Scientist: The target is a DUF4325 domain-containing protein from unclassified Elusimicrobiota, possibly just one domain of it.

Target sequence: MTDNNDTAARISIREVCGDAPLTGTSGIKIHKLIVSHWAASKSVEVDFAKVRPSPTFLHEAIGRLIGQFPKAEIVAKLRLSGLSALDKKTLNGIVVNQYHALVNAEKLKNRPRIIPKLKE

Starting minibinder: DFFLVMMFSALDAVEKAAKKGGQNAEKIIDKFFKAFEKFFDKDDKDFLKELKKNLKKLAKSLLN

This is the structural model for those sequences.
Amino acid sequence: MTDNNDTAARISIREVCGDAPLTGTSGIKIHKLIVSHWAASKSVEVDFAKVRPSPTFLHEAIGRLIGQFPKAEIVAKLRLSGLSALDKKTLNGIVVNQYHALVNAEKLKNRPRIIPKLKE
Amino acid sequence: DFFLVMMFSALDAVEKAAKKGGQNAEKIIDKFFKAFEKFFDKDDKDFLKELKKNLKKLAKSLLN
């Protein structure tokens, strides 16, 4: 069982976070690790086995990627494993909400420019 | 894992429907899920049902 792609990195949530609560702070830590590996040209697998991530954790670790990277890049460079059925449902809602927020932000950019103070 | 591929393919379908401005996004979403139905396990059915529901809500929000 030999993978022929040695550029992949694996992040075990349980190993990285230990007994710490899987909340916003822990999520930011995982997010930074993902982005760091991508900057080093490594794809990433995040393993959720044997952990109970909060919705806030899932948002900060994974959901934030929606606004920062193209969807095609995320699909090419990220794999998630070990998610429970409940975690999949939770992450589904987060991803959809993040996409909705992104689209709404794009709509505001396309409106007539009435930005009296922000241009410096 | 097929989760991210399906999620983002579904979002692309909704985005294209919203950009065209004249198509029924619900029909596009139904067509998308019908095309992907054969690649899913029974264990993924609840996730897929919830995703479809969320995408239809999103589509309605994008169309007003």

Colleague: All structures and binding effects here are computed rather than measured, so they may be mistaken.

Scientist: What do F3M and D44Q do to the binder?

Colleague: Predicted binding is weaker. F3, in helix 1, rests against target L80, K88 and L91, while D44, in helix 3, forms a salt bridge with K88. The variant cannot be placed reliably, but losing either the ring or the negative charge could hurt. We keep the starting design.

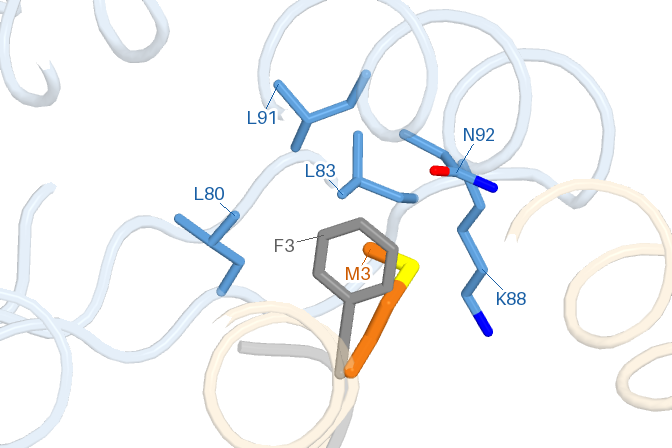
F3M near target L80, K88 and L91, with the old side chain gray, the new one orange and target residues blue. These views use one predicted model apiece and draw its polar contacts as dashes; a bond that most other predictions lack is treated as absent in the text.

Scientist: How about L11A with L58I?

Colleague: This pair also weakens predicted binding. Binder L11 lies against target K71 and Y99, and binder L58 against V96, Y99 and H100. Alanine removes most of one side chain, and isoleucine moves the other's branch toward the backbone. Either might loosen the fit around Y99, though the new pose is uncertain.

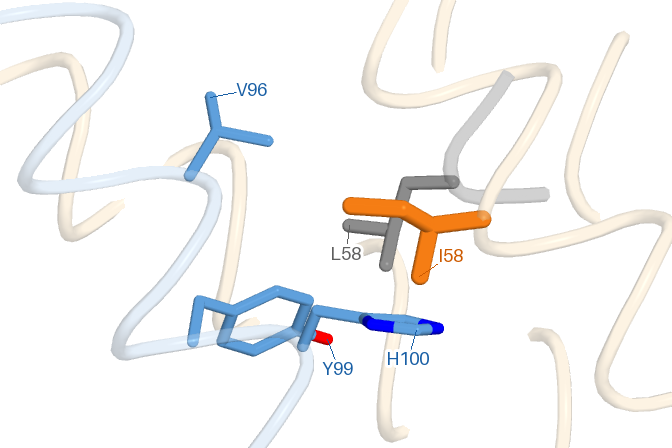
L58I beside target V96, Y99 and H100.

Scientist: And F3Y together with F47M?

Colleague: Predicted binding is much stronger, and this becomes the working design. Y3 keeps target K88 and L91, trades L80 for L83, and hydrogen-bonds to both the side chain and backbone of N92. In helix 3, M47 touches K88 and K89 where phenylalanine touched K88 and N92. Binder N54 and L58 lose contact with target V96. Tyrosine's hydroxyl plausibly adds a polar anchor to the ring's packing, but methionine may contribute too.

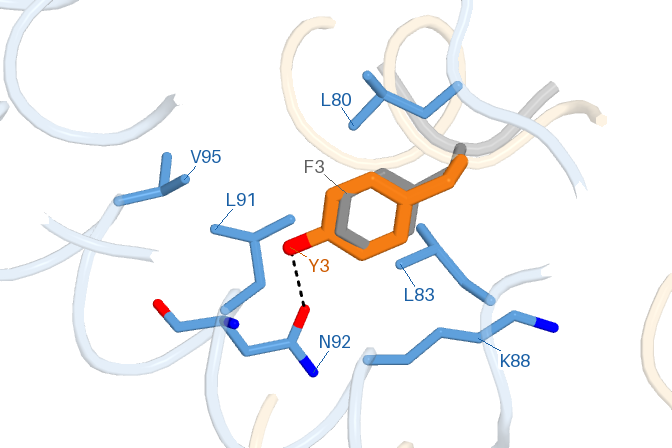
F3Y among target L80, L83, K88, L91 and N92.

Scientist: What happens with L11F and L62I?

Colleague: Predicted binding is about the same, so neither is kept. F11 stays on target Y99 and exchanges K71 for V95 and V96, while binder E15 loses its salt bridge to K71. I62 preserves leucine's contact with target V103 and its backbone hydrogen bond to K107. Both sites seem to accommodate these hydrophobic replacements.

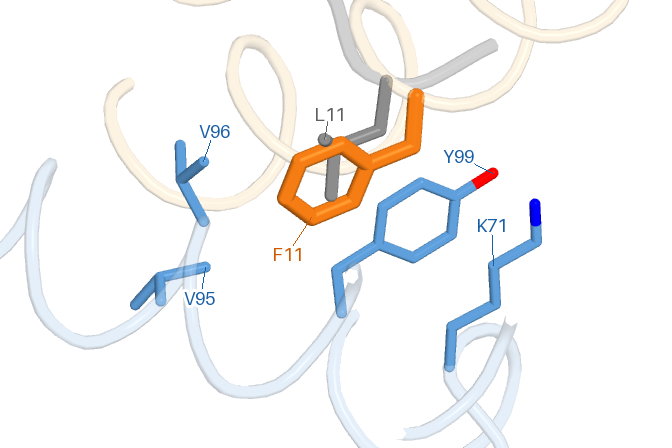
L11F with target K71, V95, V96 and Y99.

Scientist: What about L51M and L58V, both in helix 3?

Colleague: They make predicted binding much weaker. Binder L51 sits against target N92, and L58 against Y99 and H100. No dependable pose emerges. Valine, like isoleucine earlier, branches near the backbone and suits helices less well than leucine. That may matter at 58, but neither replacement appears alone.

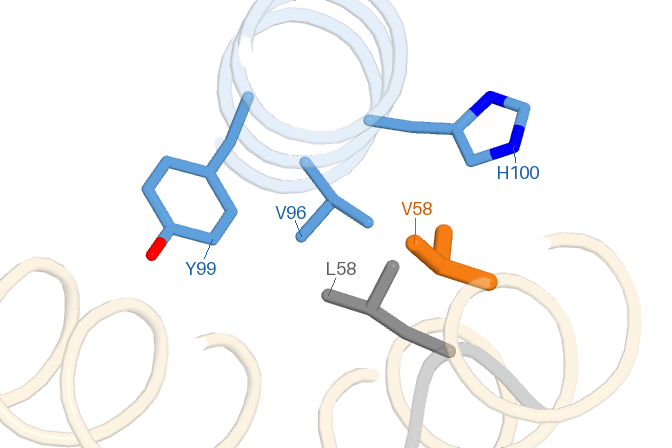
L58V near target V96, Y99 and H100.

Scientist: How does F8M with N54E fare?

Colleague: Predicted binding is stronger, and both enter the working design. Binder M8 retains target I66, K71 and V75 but gives up phenylalanine's contact with I74. Position 54 has no lasting target contact before or after, and binder D44 gains packing against K88. Flexible methionine may fit this largely hydrophobic patch more comfortably, or glutamate may suit the lysine-rich target. The contacts don't settle it.

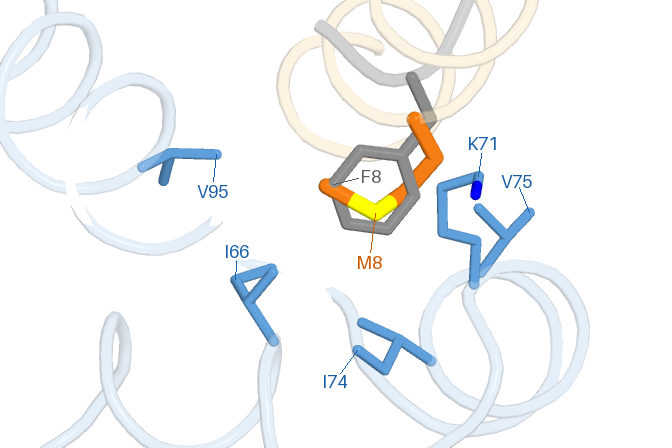
F8M facing target I66, K71, I74 and V75.

Scientist: What comes of Q23K and S61D?

Colleague: There is little change in predicted binding, and the working design stands. Binder position 23, in helix 2, makes no steady contact with either side chain. D61 still touches target H100 but lacks serine's hydrogen bond, suggesting that bond is dispensable.

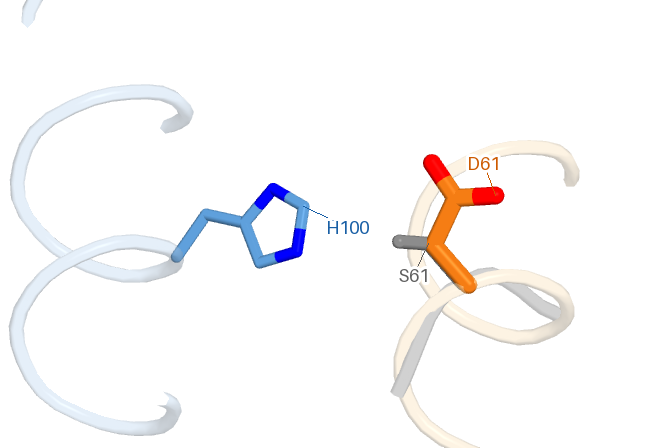
S61D next to target H100.

Scientist: And M8N combined with L55A?

Colleague: Predicted binding becomes much weaker, leaving no trustworthy pose. Short, polar asparagine is probably a poor substitute for methionine against target I66 and V75. Binder L55 only grazes target V96, but shrinking it might disturb the binder's own packing.

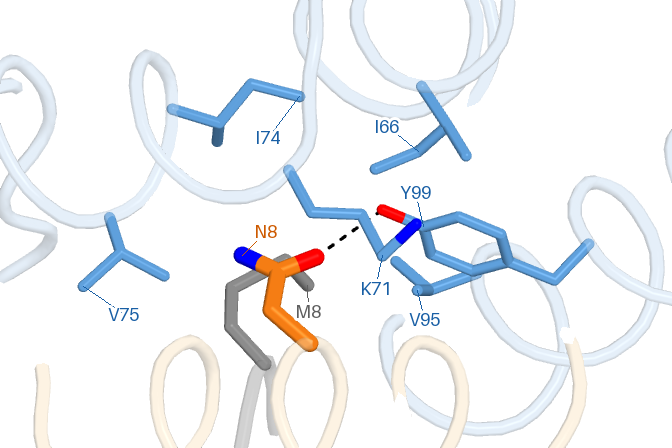
M8N near target I66, K71, I74 and V75.

Scientist: What is the effect of Y3S with S61R?

Colleague: Much weaker predicted binding. Serine keeps a hydroxyl but lacks the ring that meets target L83, K88 and L91 and carries tyrosine's hydroxyl to N92. Arginine at binder position 61 would add bulk and positive charge near target H100. Without a reliable structure, both remain suspects.

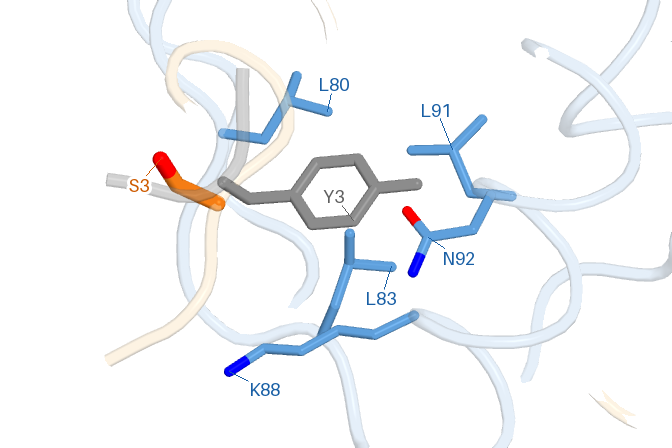
Y3S with target L83, K88, L91 and N92.

Scientist: Suppose E15H accompanies S61D?

Colleague: Predicted binding stays roughly level, and neither is adopted. Binder E15 has a salt bridge with target K71 and a hydrogen bond to Y99, whereas H15 merely brushes Y99. D61 gives up serine's hydrogen bond to target H100 and only skims H100 and K107. These polar links apparently contribute little overall.

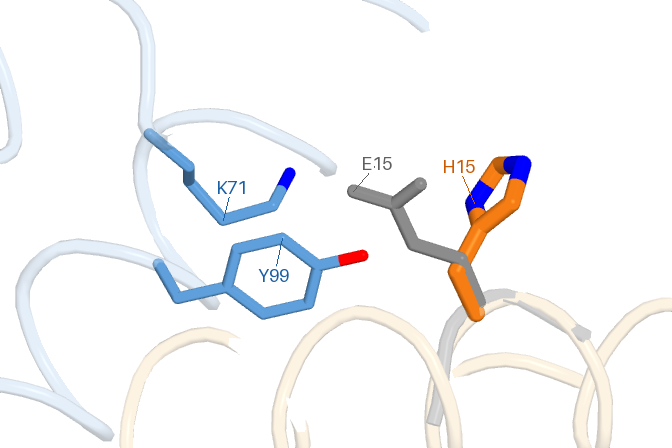
E15H beside target K71 and Y99.

Scientist: What do Y3R and M8K give?

Colleague: With those, predicted binding is much weaker. The binder's position is unresolved, but the substitutions would put positive charges beside target K88 and K71, where Y3 and M8 provide uncharged packing. Repulsion and the cost of burying charge are plausible causes.

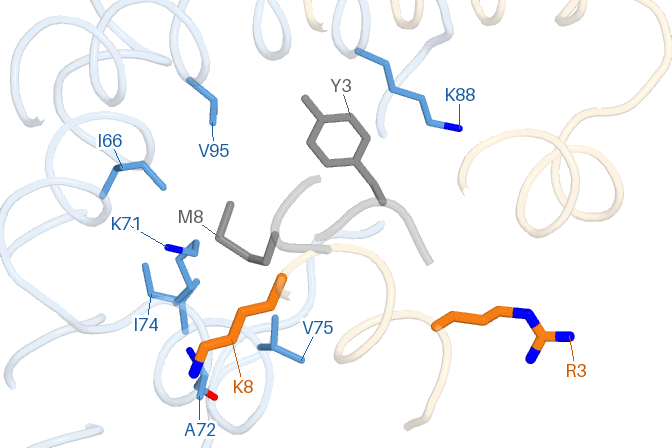
Y3R and M8K laid onto the earlier design's pose, near target I66, K71, V75 and K88.

Scientist: And Y3F with D43P?

Colleague: Here too, predicted binding is much weaker, with no credible pose. Phenylalanine lacks the hydroxyl for hydrogen bonding to target N92. Binder D43 hardly meets target A85, but proline could distort helix 3. Since the starting design docks with F3, I wouldn't blame the missing hydroxyl alone.

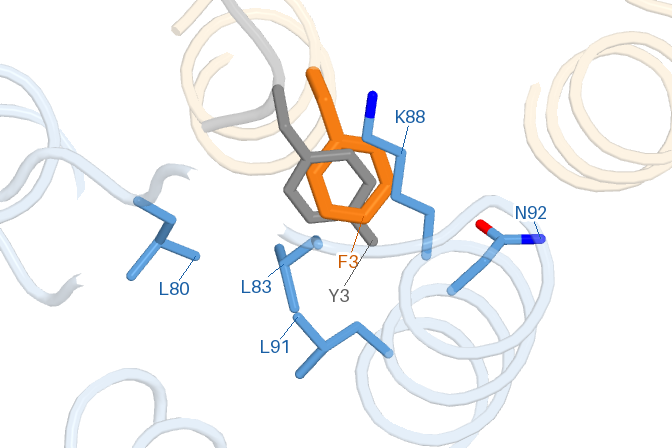
Y3F near target L83, K88, L91 and N92.

Scientist: How does D44F behave alongside S61D?

Colleague: The result is much weaker predicted binding. F44 still lies against target K88 but cannot form aspartate's salt bridge, although binder D1 picks one up. D61 touches target H100 and makes a backbone hydrogen bond to K107. Because S61D appears in two designs with little effect, D44F is the likelier cause, suggesting a preference for negative charge there.

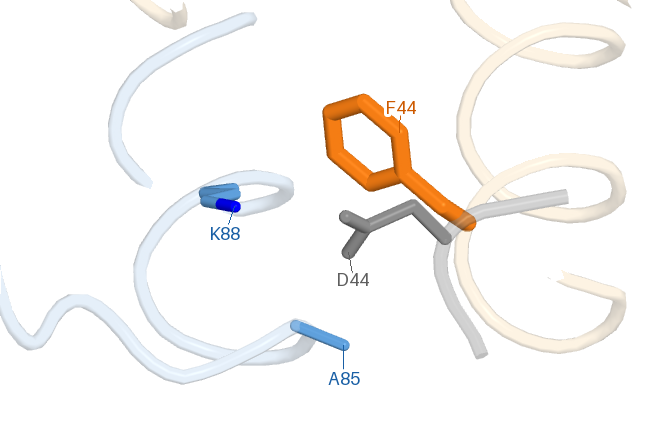
D44F with target A85 and K88.

Scientist: What about V5I and L11V in helix 1?

Colleague: Predicted binding is weaker. Binder position 5 only grazes target V75 either way. V11 retains K71 and Y99, while binder E15 loses its salt bridge to K71, a loss tolerated earlier. Position 11 may need bulk: designs with alanine or valine fall back, while the one with phenylalanine holds level. Each carries a second substitution, however.

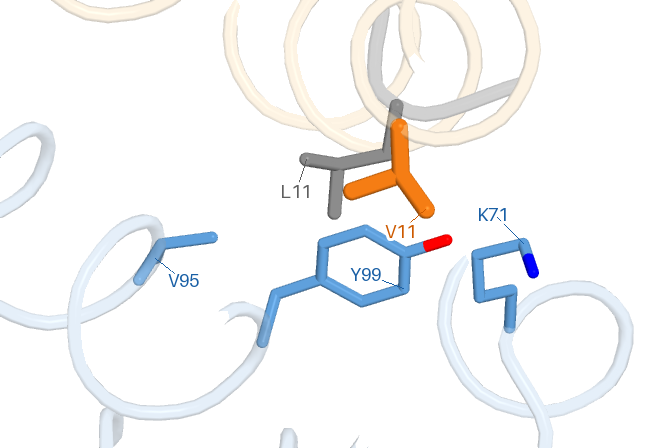
L11V near target K71, V95 and Y99.

Scientist: And D1S with E54R?

Colleague: Predicted binding comes out stronger, so the working design takes both. At the binder's N-terminus, S1 hydrogen-bonds to the backbone of target L80, a residue aspartate scarcely reaches. Long R54 lies against target N92 and G93, where glutamate has no steady contact. Binder M47 also gains a backbone hydrogen bond with N92. Either substitution could explain the gain, and arginine's showing suggests that 54 needs no negative charge.

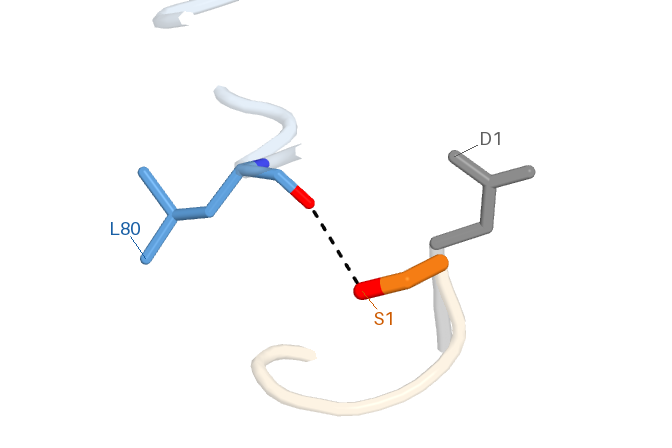
D1S beside target L80.

Scientist: What happens with L4I and K45D?

Colleague: They leave predicted binding weaker. I4 keeps leucine's contacts with target L78 and L80, and binder position 45 has no steady contact either way. Yet the binder shifts: V5 reaches target R79 and M8 gains I74 and V95, while M7 leaves N92 and V95 and Y3 loses its hydrogen bond to N92's side chain. Isoleucine's branching may nudge helix 1, though the charge reversal could contribute. Neither is kept.

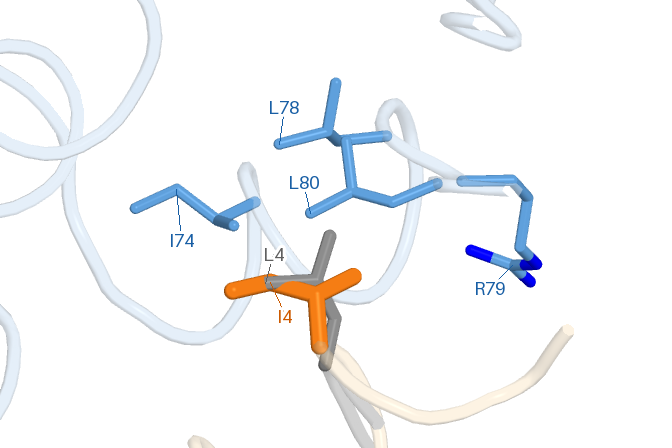
L4I with target I74, L78, R79 and L80.

Scientist: Which design is best overall?

Colleague: The one carrying D1S, F3Y, F8M, F47M and N54R relative to the start. Its predicted binding is much stronger, and its interface is modelled with confidence.

Final sequence: SFYLVMMMSALDAVEKAAKKGGQNAEKIIDKFFKAFEKFFDKDDKDMLKELKKRLKKLAKSLLN

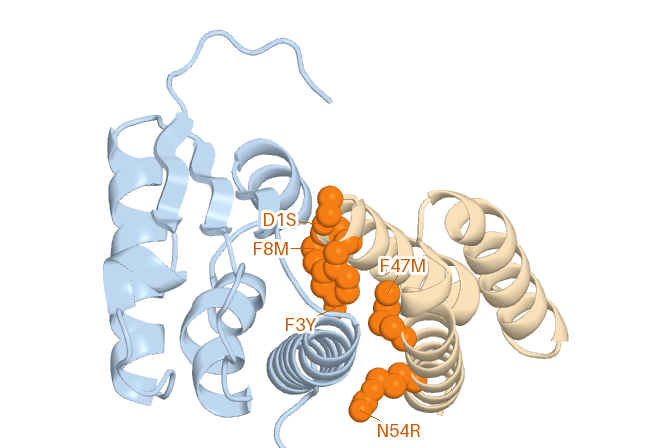
The final complex, with the target pale blue, the binder pale orange and side chains that differ from the start as orange spheres.

Scientist: So what does this target want from a binder?

Colleague: The predictions favor hydrophobic packing from helices 1 and 3, supported by a few polar links, though paired substitutions leave individual contributions uncertain. On helix 1, they favor tyrosine at 3 against target K88, L91 and N92, leucine at 4 against L78 and L80, methionine at 8 against I66 and V75, and a sizeable hydrophobic residue at 11 against Y99. Binder M7 covers target N92 and V95, D12 pairs with K71, and S1 reaches the L80 backbone.

On helix 3, they favor aspartate at 44 for target K88, with M47, L51 and R54 gathered around N92, and leucine at 58 against Y99 and H100. Binder positions 15, 23, 61 and 62 appear more forgiving. The predictions argue against losing the ring at 3, putting polar or positive side chains at 8, shrinking 11, removing the charge at 44, and placing proline at 43 or β-branched residues at 4 and 58.